# Fitting a minibinder to a bacterial cytochrome c

The site on this alphaproteobacterial cytochrome c mixed aromatic rings, prolines and leucines with histidines and charged residues. A binder had to cover the greasy surfaces without leaving polar groups buried and unpaired.

Target sequence: MVGIALGAAALAGGWIWLRAKSSGIDYTDSAQVAQGKALYLTHCASCHGEQLQGEPDWQTRKPTGELPAPPHDSSGHTWHHPEQQLFAIIKHGMARFAPPGYKTAMPSFVGVMTDAEIRSVLAYIESTWPPEIHQRRAALDKR

Starting minibinder: NKLAEFYEKMLEYAEKVLKNPEKFTIEEMKEKLAEYVEFYGPLGPFKLSKEEFEKKSKEELVNYLDYLLQ

This is the structural model for those sequences.
Amino acid sequence: MVGIALGAAALAGGWIWLRAKSSGIDYTDSAQVAQGKALYLTHCASCHGEQLQGEPDWQTRKPTGELPAPPHDSSGHTWHHPEQQLFAIIKHGMARFAPPGYKTAMPSFVGVMTDAEIRSVLAYIESTWPPEIHQRRAALDKR
Amino acid sequence: NKLAEFYEKMLEYAEKVLKNPEKFTIEEMKEKLAEYVEFYGPLGPFKLSKEEFEKKSKEELVNYLDYLLQ
């Protein structure tokens, strides 16, 4: 039975490692998470909150037309997004991927953060989510 | 994968509704939002249910579609 348990654990660990290697985002990597936290506090927290809680009334457009910054913790819908889309939004800004006339205050971080730094920010954000969210996302990715 | 496929489908629907909300019924929007909630499950404080949708106006349903896919 030990060989079967080791084989199953190796297969599960191999899959998790391959996903992290392929995306470069690993919320279990404490070094990447620590770098991501520092970058998050520098570049993201002024809008999304130091506790990832977002702005007040984030579900209602401001009079100027844009939505307030949503939470990145489990109280929001950041975890509903595919990971590659989250990366693309941070890198290129929301306006590039929104319909014409969509008002947004989420800027592009091209030239401000490298791709590796953006991946570290995402690793930090993902590290704050409870295990059931990670389990749900993994199940949805497999299907 | 299925997460990316579902998200793109929901985004496409939301964009169509935002462009021409008059072309969509309250019942269609409720059904689509129920599909969204069922897909992700009842996790966290973002808790929409079919019962909550019965109380929402068309404007409120359009609002949910607007912000969910940001």

Every structure and outcome here was computed, and none was measured. Each mutant was built from, and compared with, the best design so far, called the reference. Mutations always refer to the binder.

## 1. E8Y and E15R

In the binder's first helix, Glu8 had no stable partner and Glu15 rested against target Pro99. The mutant ranked higher and became the reference.

Tyr8 packed on target Pro82 and Gln85, while Arg15 lay against target Phe97 and hydrogen-bonded to its backbone. Added ring packing and arginine's long reach could each have helped.

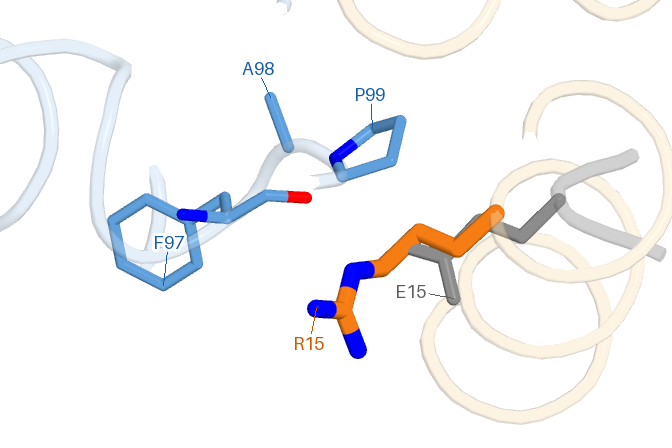
E15R beside target Phe97, Ala98 and Pro99, with the old side chain gray, the new one orange and target residues blue. Only one of the repeated predictions is pictured each time, with dashes for its possible hydrogen bonds; only those that persist from model to model count as bonds in the text.

## 2. N1Q, Y40F and L43Q

Binder Asn1 grazed target Asp141. Tyr40, in the second helix, packed on target Trp79, His80 and Leu140 and hydrogen-bonded to the His80 backbone and, through its own backbone, to Arg136. Leu43, in the following loop, touched target Trp79 and Arg136.

The calculation strongly disfavored the mutant and found no reliable pose. Losing a hydroxyl and making a greasy contact polar were both plausible costs.

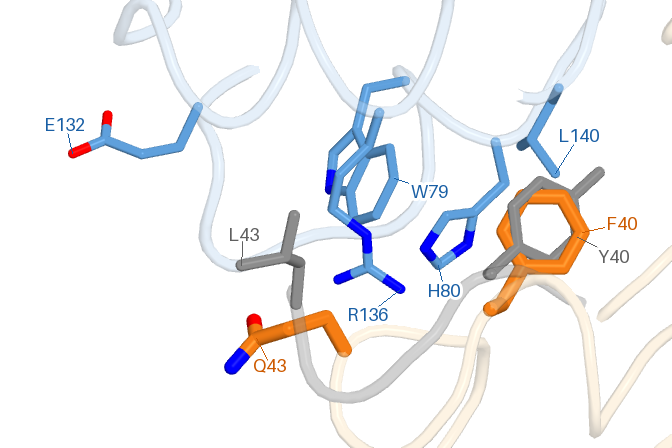
Y40F and L43Q near target Trp79, His80, Glu132, Arg136 and Leu140.

## 3. L3V, L43Y and Q70D

Binder Leu3 packed on target Pro82, Arg137, Leu140 and Asp141, and Leu43 on target Trp79 and Arg136. The binder's terminal Gln70 touched target Leu67 and made a backbone hydrogen bond to His81.

This mutant ranked far lower, without a dependable pose. Valine's shorter reach, tyrosine's bulk or aspartate's charge might have been responsible.

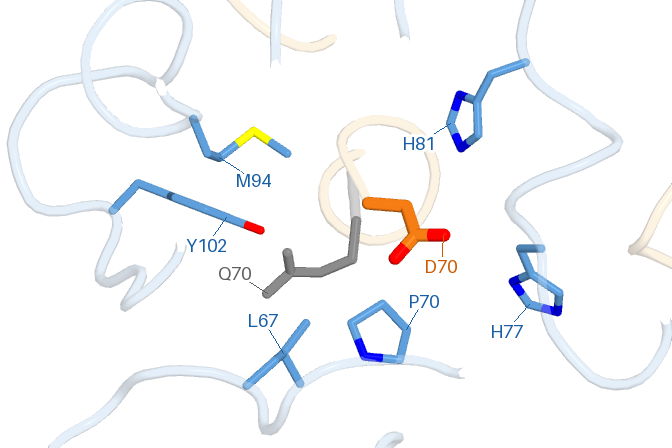
Q70D near target Leu67, Pro70, His77, His81, Met94 and Tyr102.

## 4. N1Q and L43Q

These mutations replaced Asn1, at the fringe of target Asp141, and Leu43, against target Trp79 and Arg136. They were predicted to destabilize the complex severely.

No credible pose emerged even with binder Tyr40 intact. Since Asn1 contributed so little contact, suspicion fell on placing a polar amide against the target's tryptophan.

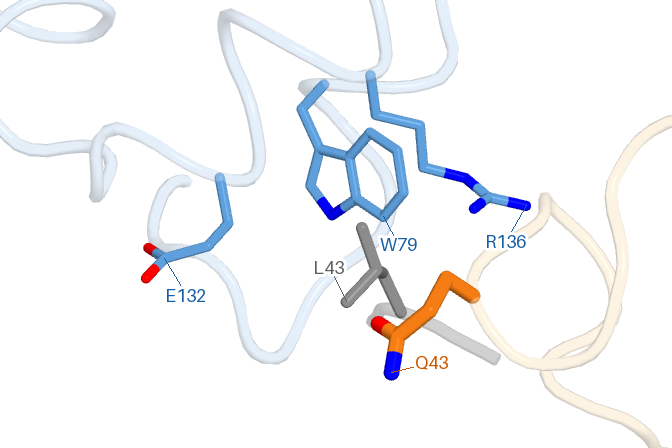
L43Q beside target Trp79, Glu132 and Arg136.

## 5. A4L, Y40R and L69I

Binder Ala4 touched target Pro82, Tyr40 spanned target Trp79, His80 and Leu140, and Leu69 met target Tyr102. The combination was computed to be highly unfavorable.

Its placement was uncertain. Arginine may have replaced the ring poorly so near target Arg136, though crowding by binder Leu4 or Ile69 was also possible.

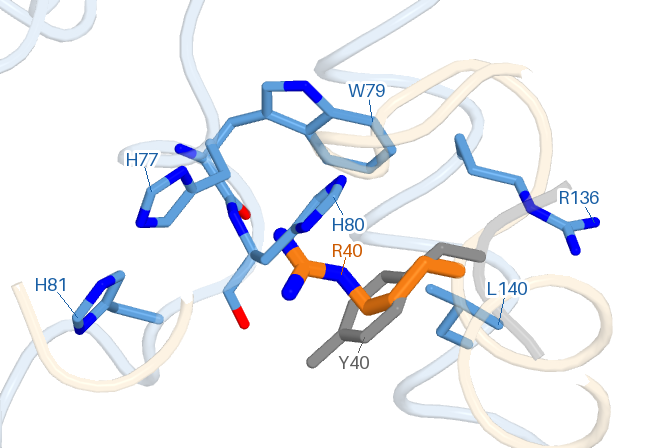
Y40R overlaid on the reference pose, with target His77, Trp79, His80, His81, Arg136 and Leu140.

## 6. Y40F and L43Q

Binder Tyr40 and Leu43 both leaned on target Trp79, and the tyrosine also hydrogen-bonded to the target's His80 backbone. The mutant ranked far below the reference.

Again the pose was unresolved. L43Q, shared with mutants 2 and 4, was the simplest explanation, but it had not been tested alone, and the cost of removing the hydroxyl remained unknown.

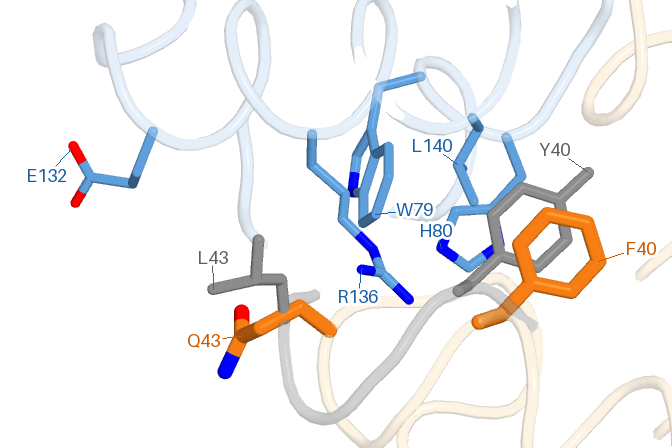
Y40F and L43Q overlaid on the reference pose, with target Trp79, His80, Glu132, Arg136 and Leu140.

## 7. Y8W and L11F

Binder Tyr8 packed on target Pro82 and Gln85, while Leu11 only brushed Gln85 and Phe97. The calculation disfavored this pair.

Trp8 kept target Gln85 but lost Pro82, and Phe11 packed on target Gln85, Met94 and Phe97. The added packing perhaps failed to repay the lost proline contact.

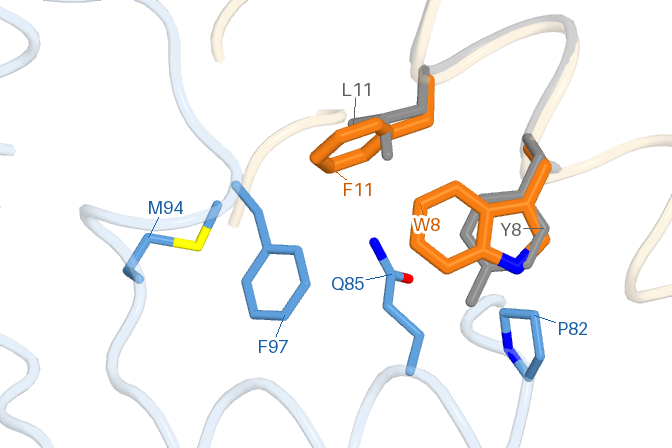
Y8W and L11F near target Pro82, Gln85, Met94 and Phe97.

## 8. K2I and L69K

Binder Lys2 lay along target Arg143 and hydrogen-bonded to its backbone, while Leu69 packed on target Tyr102. The mutant was predicted to destabilize the complex greatly.

It had no trustworthy pose. Isoleucine cannot hydrogen-bond through its side chain, and lysine brought charge to a nonpolar contact, so either could have hurt.

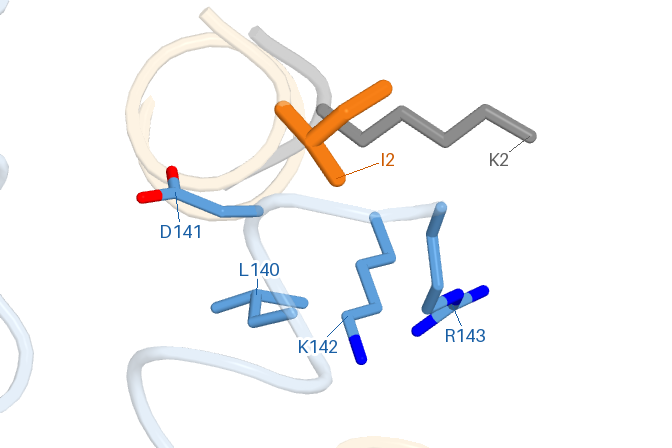
K2I beside target Leu140, Asp141, Lys142 and Arg143.

## 9. F39I, Y40I and D66A

Binder Phe39 and Tyr40 both covered target Leu140, with Tyr40 also reaching Trp79 and His80. Asp66, in the fourth helix, formed a salt bridge with target Arg61 and a hydrogen bond with Tyr102. The mutant ranked lower.

The binder shifted: Ile39 had no lasting contact, Ile40 retained only target His80, and Ala66 barely reached the target. Smaller side chains probably surrendered too much packing and polar pairing.

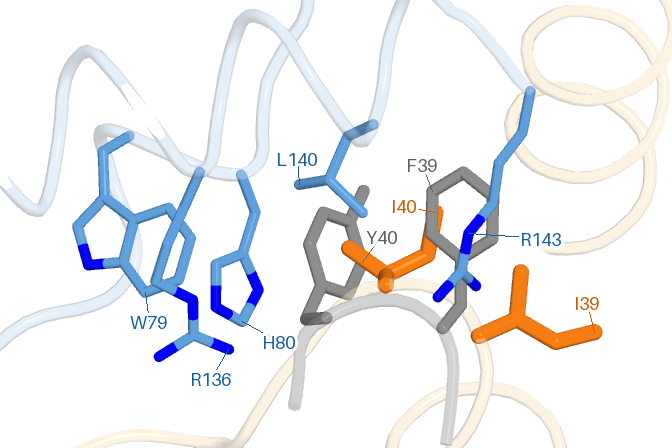
Y40I and F39I near target Trp79, His80, Arg136, Leu140 and Arg143.

## 10. E38W and Q70I

Binder Glu38 had no consistent partner, whereas Gln70 touched target Leu67 and bonded through its backbone to His81. The change was computed to be very unfavorable.

No convincing pose remained, so contacts could not show whether the large indole or the branched isoleucine was at fault.

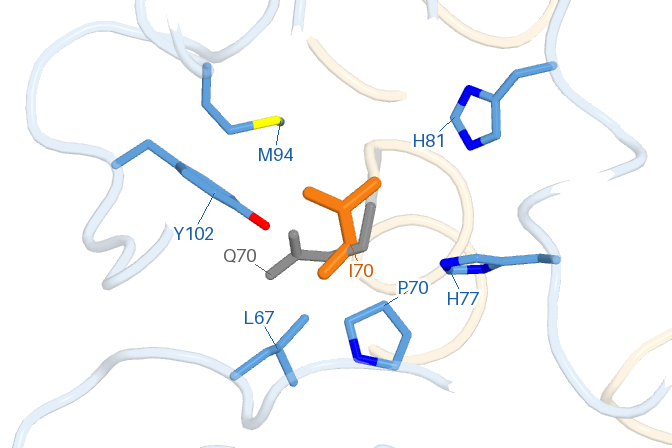
Q70I near target Leu67, Pro70, His77, His81, Met94 and Tyr102.

## 11. L43M, F46Y and Q70F

In the binder's loop, Leu43 touched target Trp79 and Arg136, and Phe46 touched His77 and His80. Gln70 contacted target Leu67 and His81. The calculation favored this mutant, which became the reference.

Met43 kept leucine's partners and added target Glu132 and Ile133. Tyr46 moved to target Ser75, and Phe70 settled against target Met94, Ala98, Pro99 and Tyr102. A flexible nonpolar chain and a ring on a hydrophobic patch both made chemical sense, but their contributions were not separated.

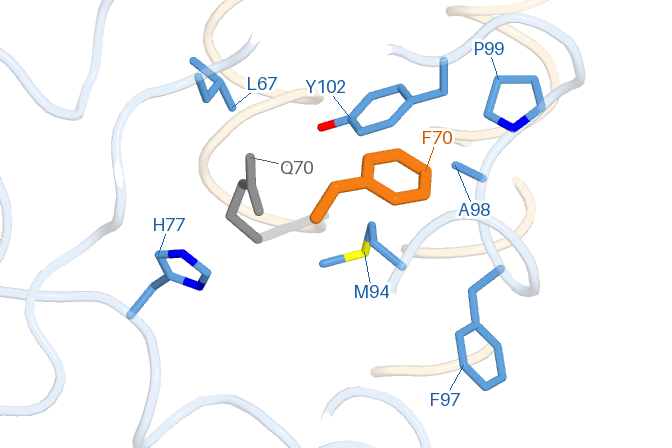
Q70F among target Leu67, His77, Met94, Phe97, Ala98, Pro99 and Tyr102.

## 12. Y36M, M43I and Y67W

Binder Tyr36 hydrogen-bonded to target His80, and Met43 spanned target Trp79, Glu132, Ile133 and Arg136. Binder Tyr67 packed on target Trp58, Gln59 and Leu67, hydrogen-bonding to Gln59. The mutant ranked much lower.

Met36 scarcely reached target His80, Ile43 lost Glu132, and Trp67 kept its packing but not the Gln59 bond. Lost hydrogen bonds and shorter reach may have added up.

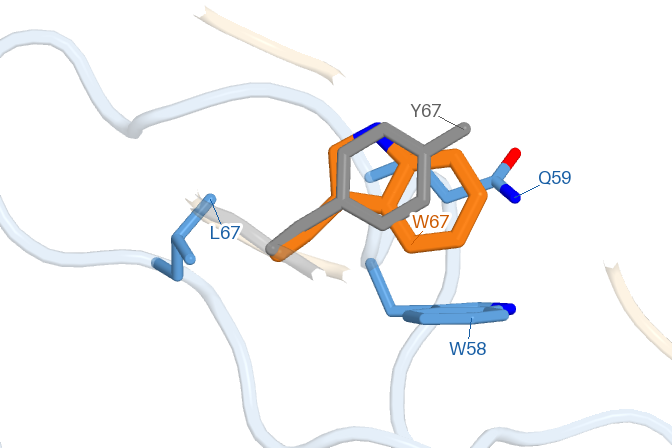
Y67W beside target Trp58, Gln59 and Leu67.

## 13. L3I, A4G and Y40K

Binder Leu3 and Ala4 shared target Pro82, with Leu3 extending to Arg137 and Leu140. Tyr40 covered target Trp79, His80 and Leu140. These mutations were heavily disfavored by the calculation.

The binder could not be placed reliably. Glycine tends to loosen helices, isoleucine branches nearer the backbone than leucine, and lysine lacks a ring; any could have contributed.

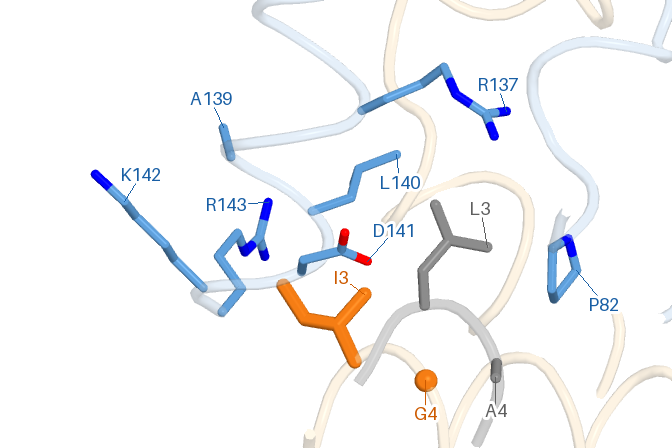
L3I and A4G near target Pro82, Arg137, Leu140, Asp141 and Arg143.

## 14. N1Y and F70Y

Binder Asn1 skimmed target Asp141, and Phe70 packed on target Met94, Ala98, Pro99 and Tyr102. The pair was computed to be unfavorable.

Tyr1 remained marginal. Tyr70 gained a hydrogen bond to the target's Phe97 backbone but lost Pro99, suggesting that satisfying the hydroxyl drew the ring from a better position.

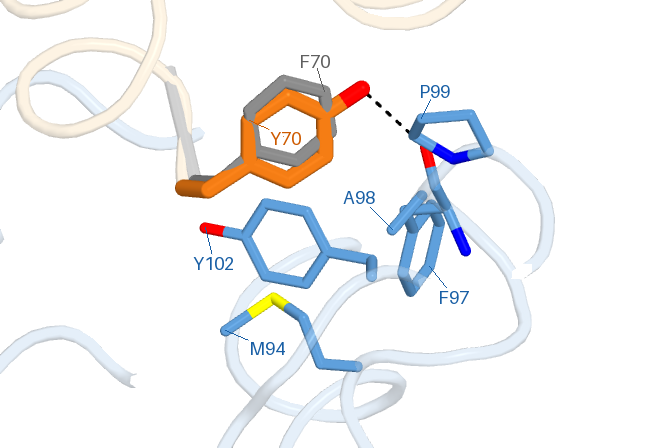
F70Y among target Met94, Phe97, Ala98, Pro99 and Tyr102.

## 15. L3Y and M43Q

Binder Leu3 lay on target Pro82, Arg137 and Leu140, and Met43 on target Trp79, Glu132, Ile133 and Arg136. The mutant was predicted to destabilize the complex.

Tyr3 hydrogen-bonded to the backbone of target His80 and His81, but binder Ala4 and Tyr8 lost target Pro82. Gln43 only grazed target Arg136, consistent with the earlier doubts about glutamine there.

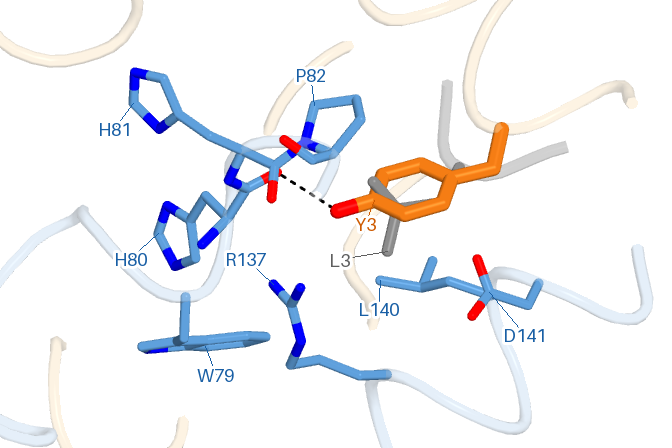
L3Y near target Trp79, His80, His81, Pro82, Arg137, Leu140 and Asp141.

## 16. Y36M and G44P

Binder Tyr36 packed against and hydrogen-bonded to target His80, while loop residue Gly44 hardly reached target Glu132. The mutant ranked about level with the reference, which was retained.

Met36 made no persistent contact, but Pro44 packed on target Trp58, Gly76, His77 and His80. Either the proline offset a loss, or Tyr36 mattered little.

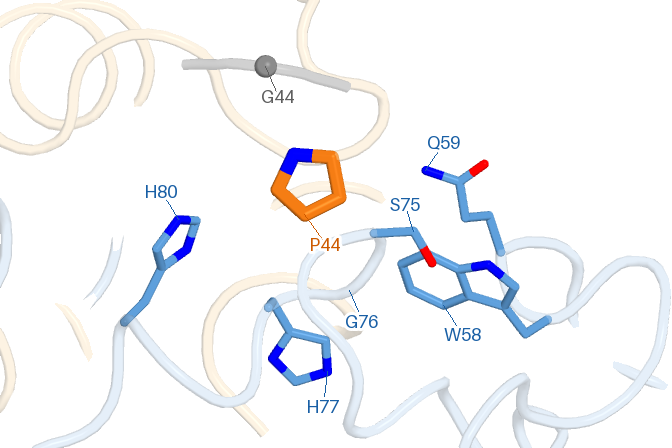
G44P with the old binder overlaid on the new pose, near target Trp58, Gly76, His77 and His80.

## 17. Y8W and G41Q

Binder Tyr8 packed on target Pro82 and Gln85, also hydrogen-bonding to the latter in this reference. Loop residue Gly41 brushed target Arg136. The calculation sharply disfavored the mutant.

Trp8 touched target Gln85 and Phe97 but, as in mutant 7, lost Pro82. Gln41 stayed peripheral, and binder Leu3 lost target Pro82 and Arg137. Tryptophan may have displaced the helix, or replacing glycine may have strained the loop.

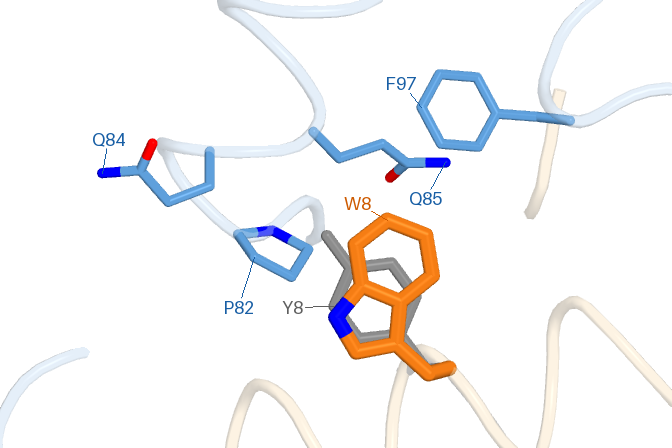
Y8W beside target Pro82, Gln84, Gln85 and Phe97.

## What this target wants from a binder

Mutant 11 was the best design, carrying E8Y, E15R, L43M, F46Y and Q70F. It ranked far above the start, with a confidently predicted interface.

Final sequence: NKLAEFYYKMLEYARKVLKNPEKFTIEEMKEKLAEYVEFYGPMGPYKLSKEEFEKKSKEELVNYLDYLLF

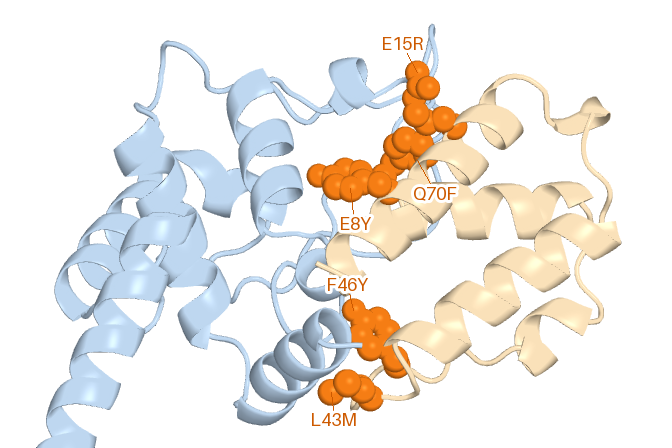
The final complex, with the target pale blue, the binder pale orange and side chains changed from the start as orange spheres.

Mutations came in groups, so individual preferences remained inferences. The predictions favored binder Leu3, Ala4, Tyr7 and Tyr8 around target Pro82, with Arg15 reaching the target's Phe97 backbone. Centrally, they favored aromatic Phe39 and Tyr40 over target Leu140, the tyrosine also engaging Trp79 and His80, and flexible, nonpolar Met43 against target Trp79 and Ile133. At the binder's far end, they favored acidic Asp66 opposite target Arg61, Tyr67 bonding to target Gln59, and a plain phenyl ring at position 70 against target Met94, Pro99 and Tyr102.

The calculation disfavored every mutant that replaced binder Leu3 or Tyr40, put glutamine at position 43 or put tryptophan at position 8. Extra bulk or a new hydrogen bond seemed best avoided where it cost packing against the target's prolines.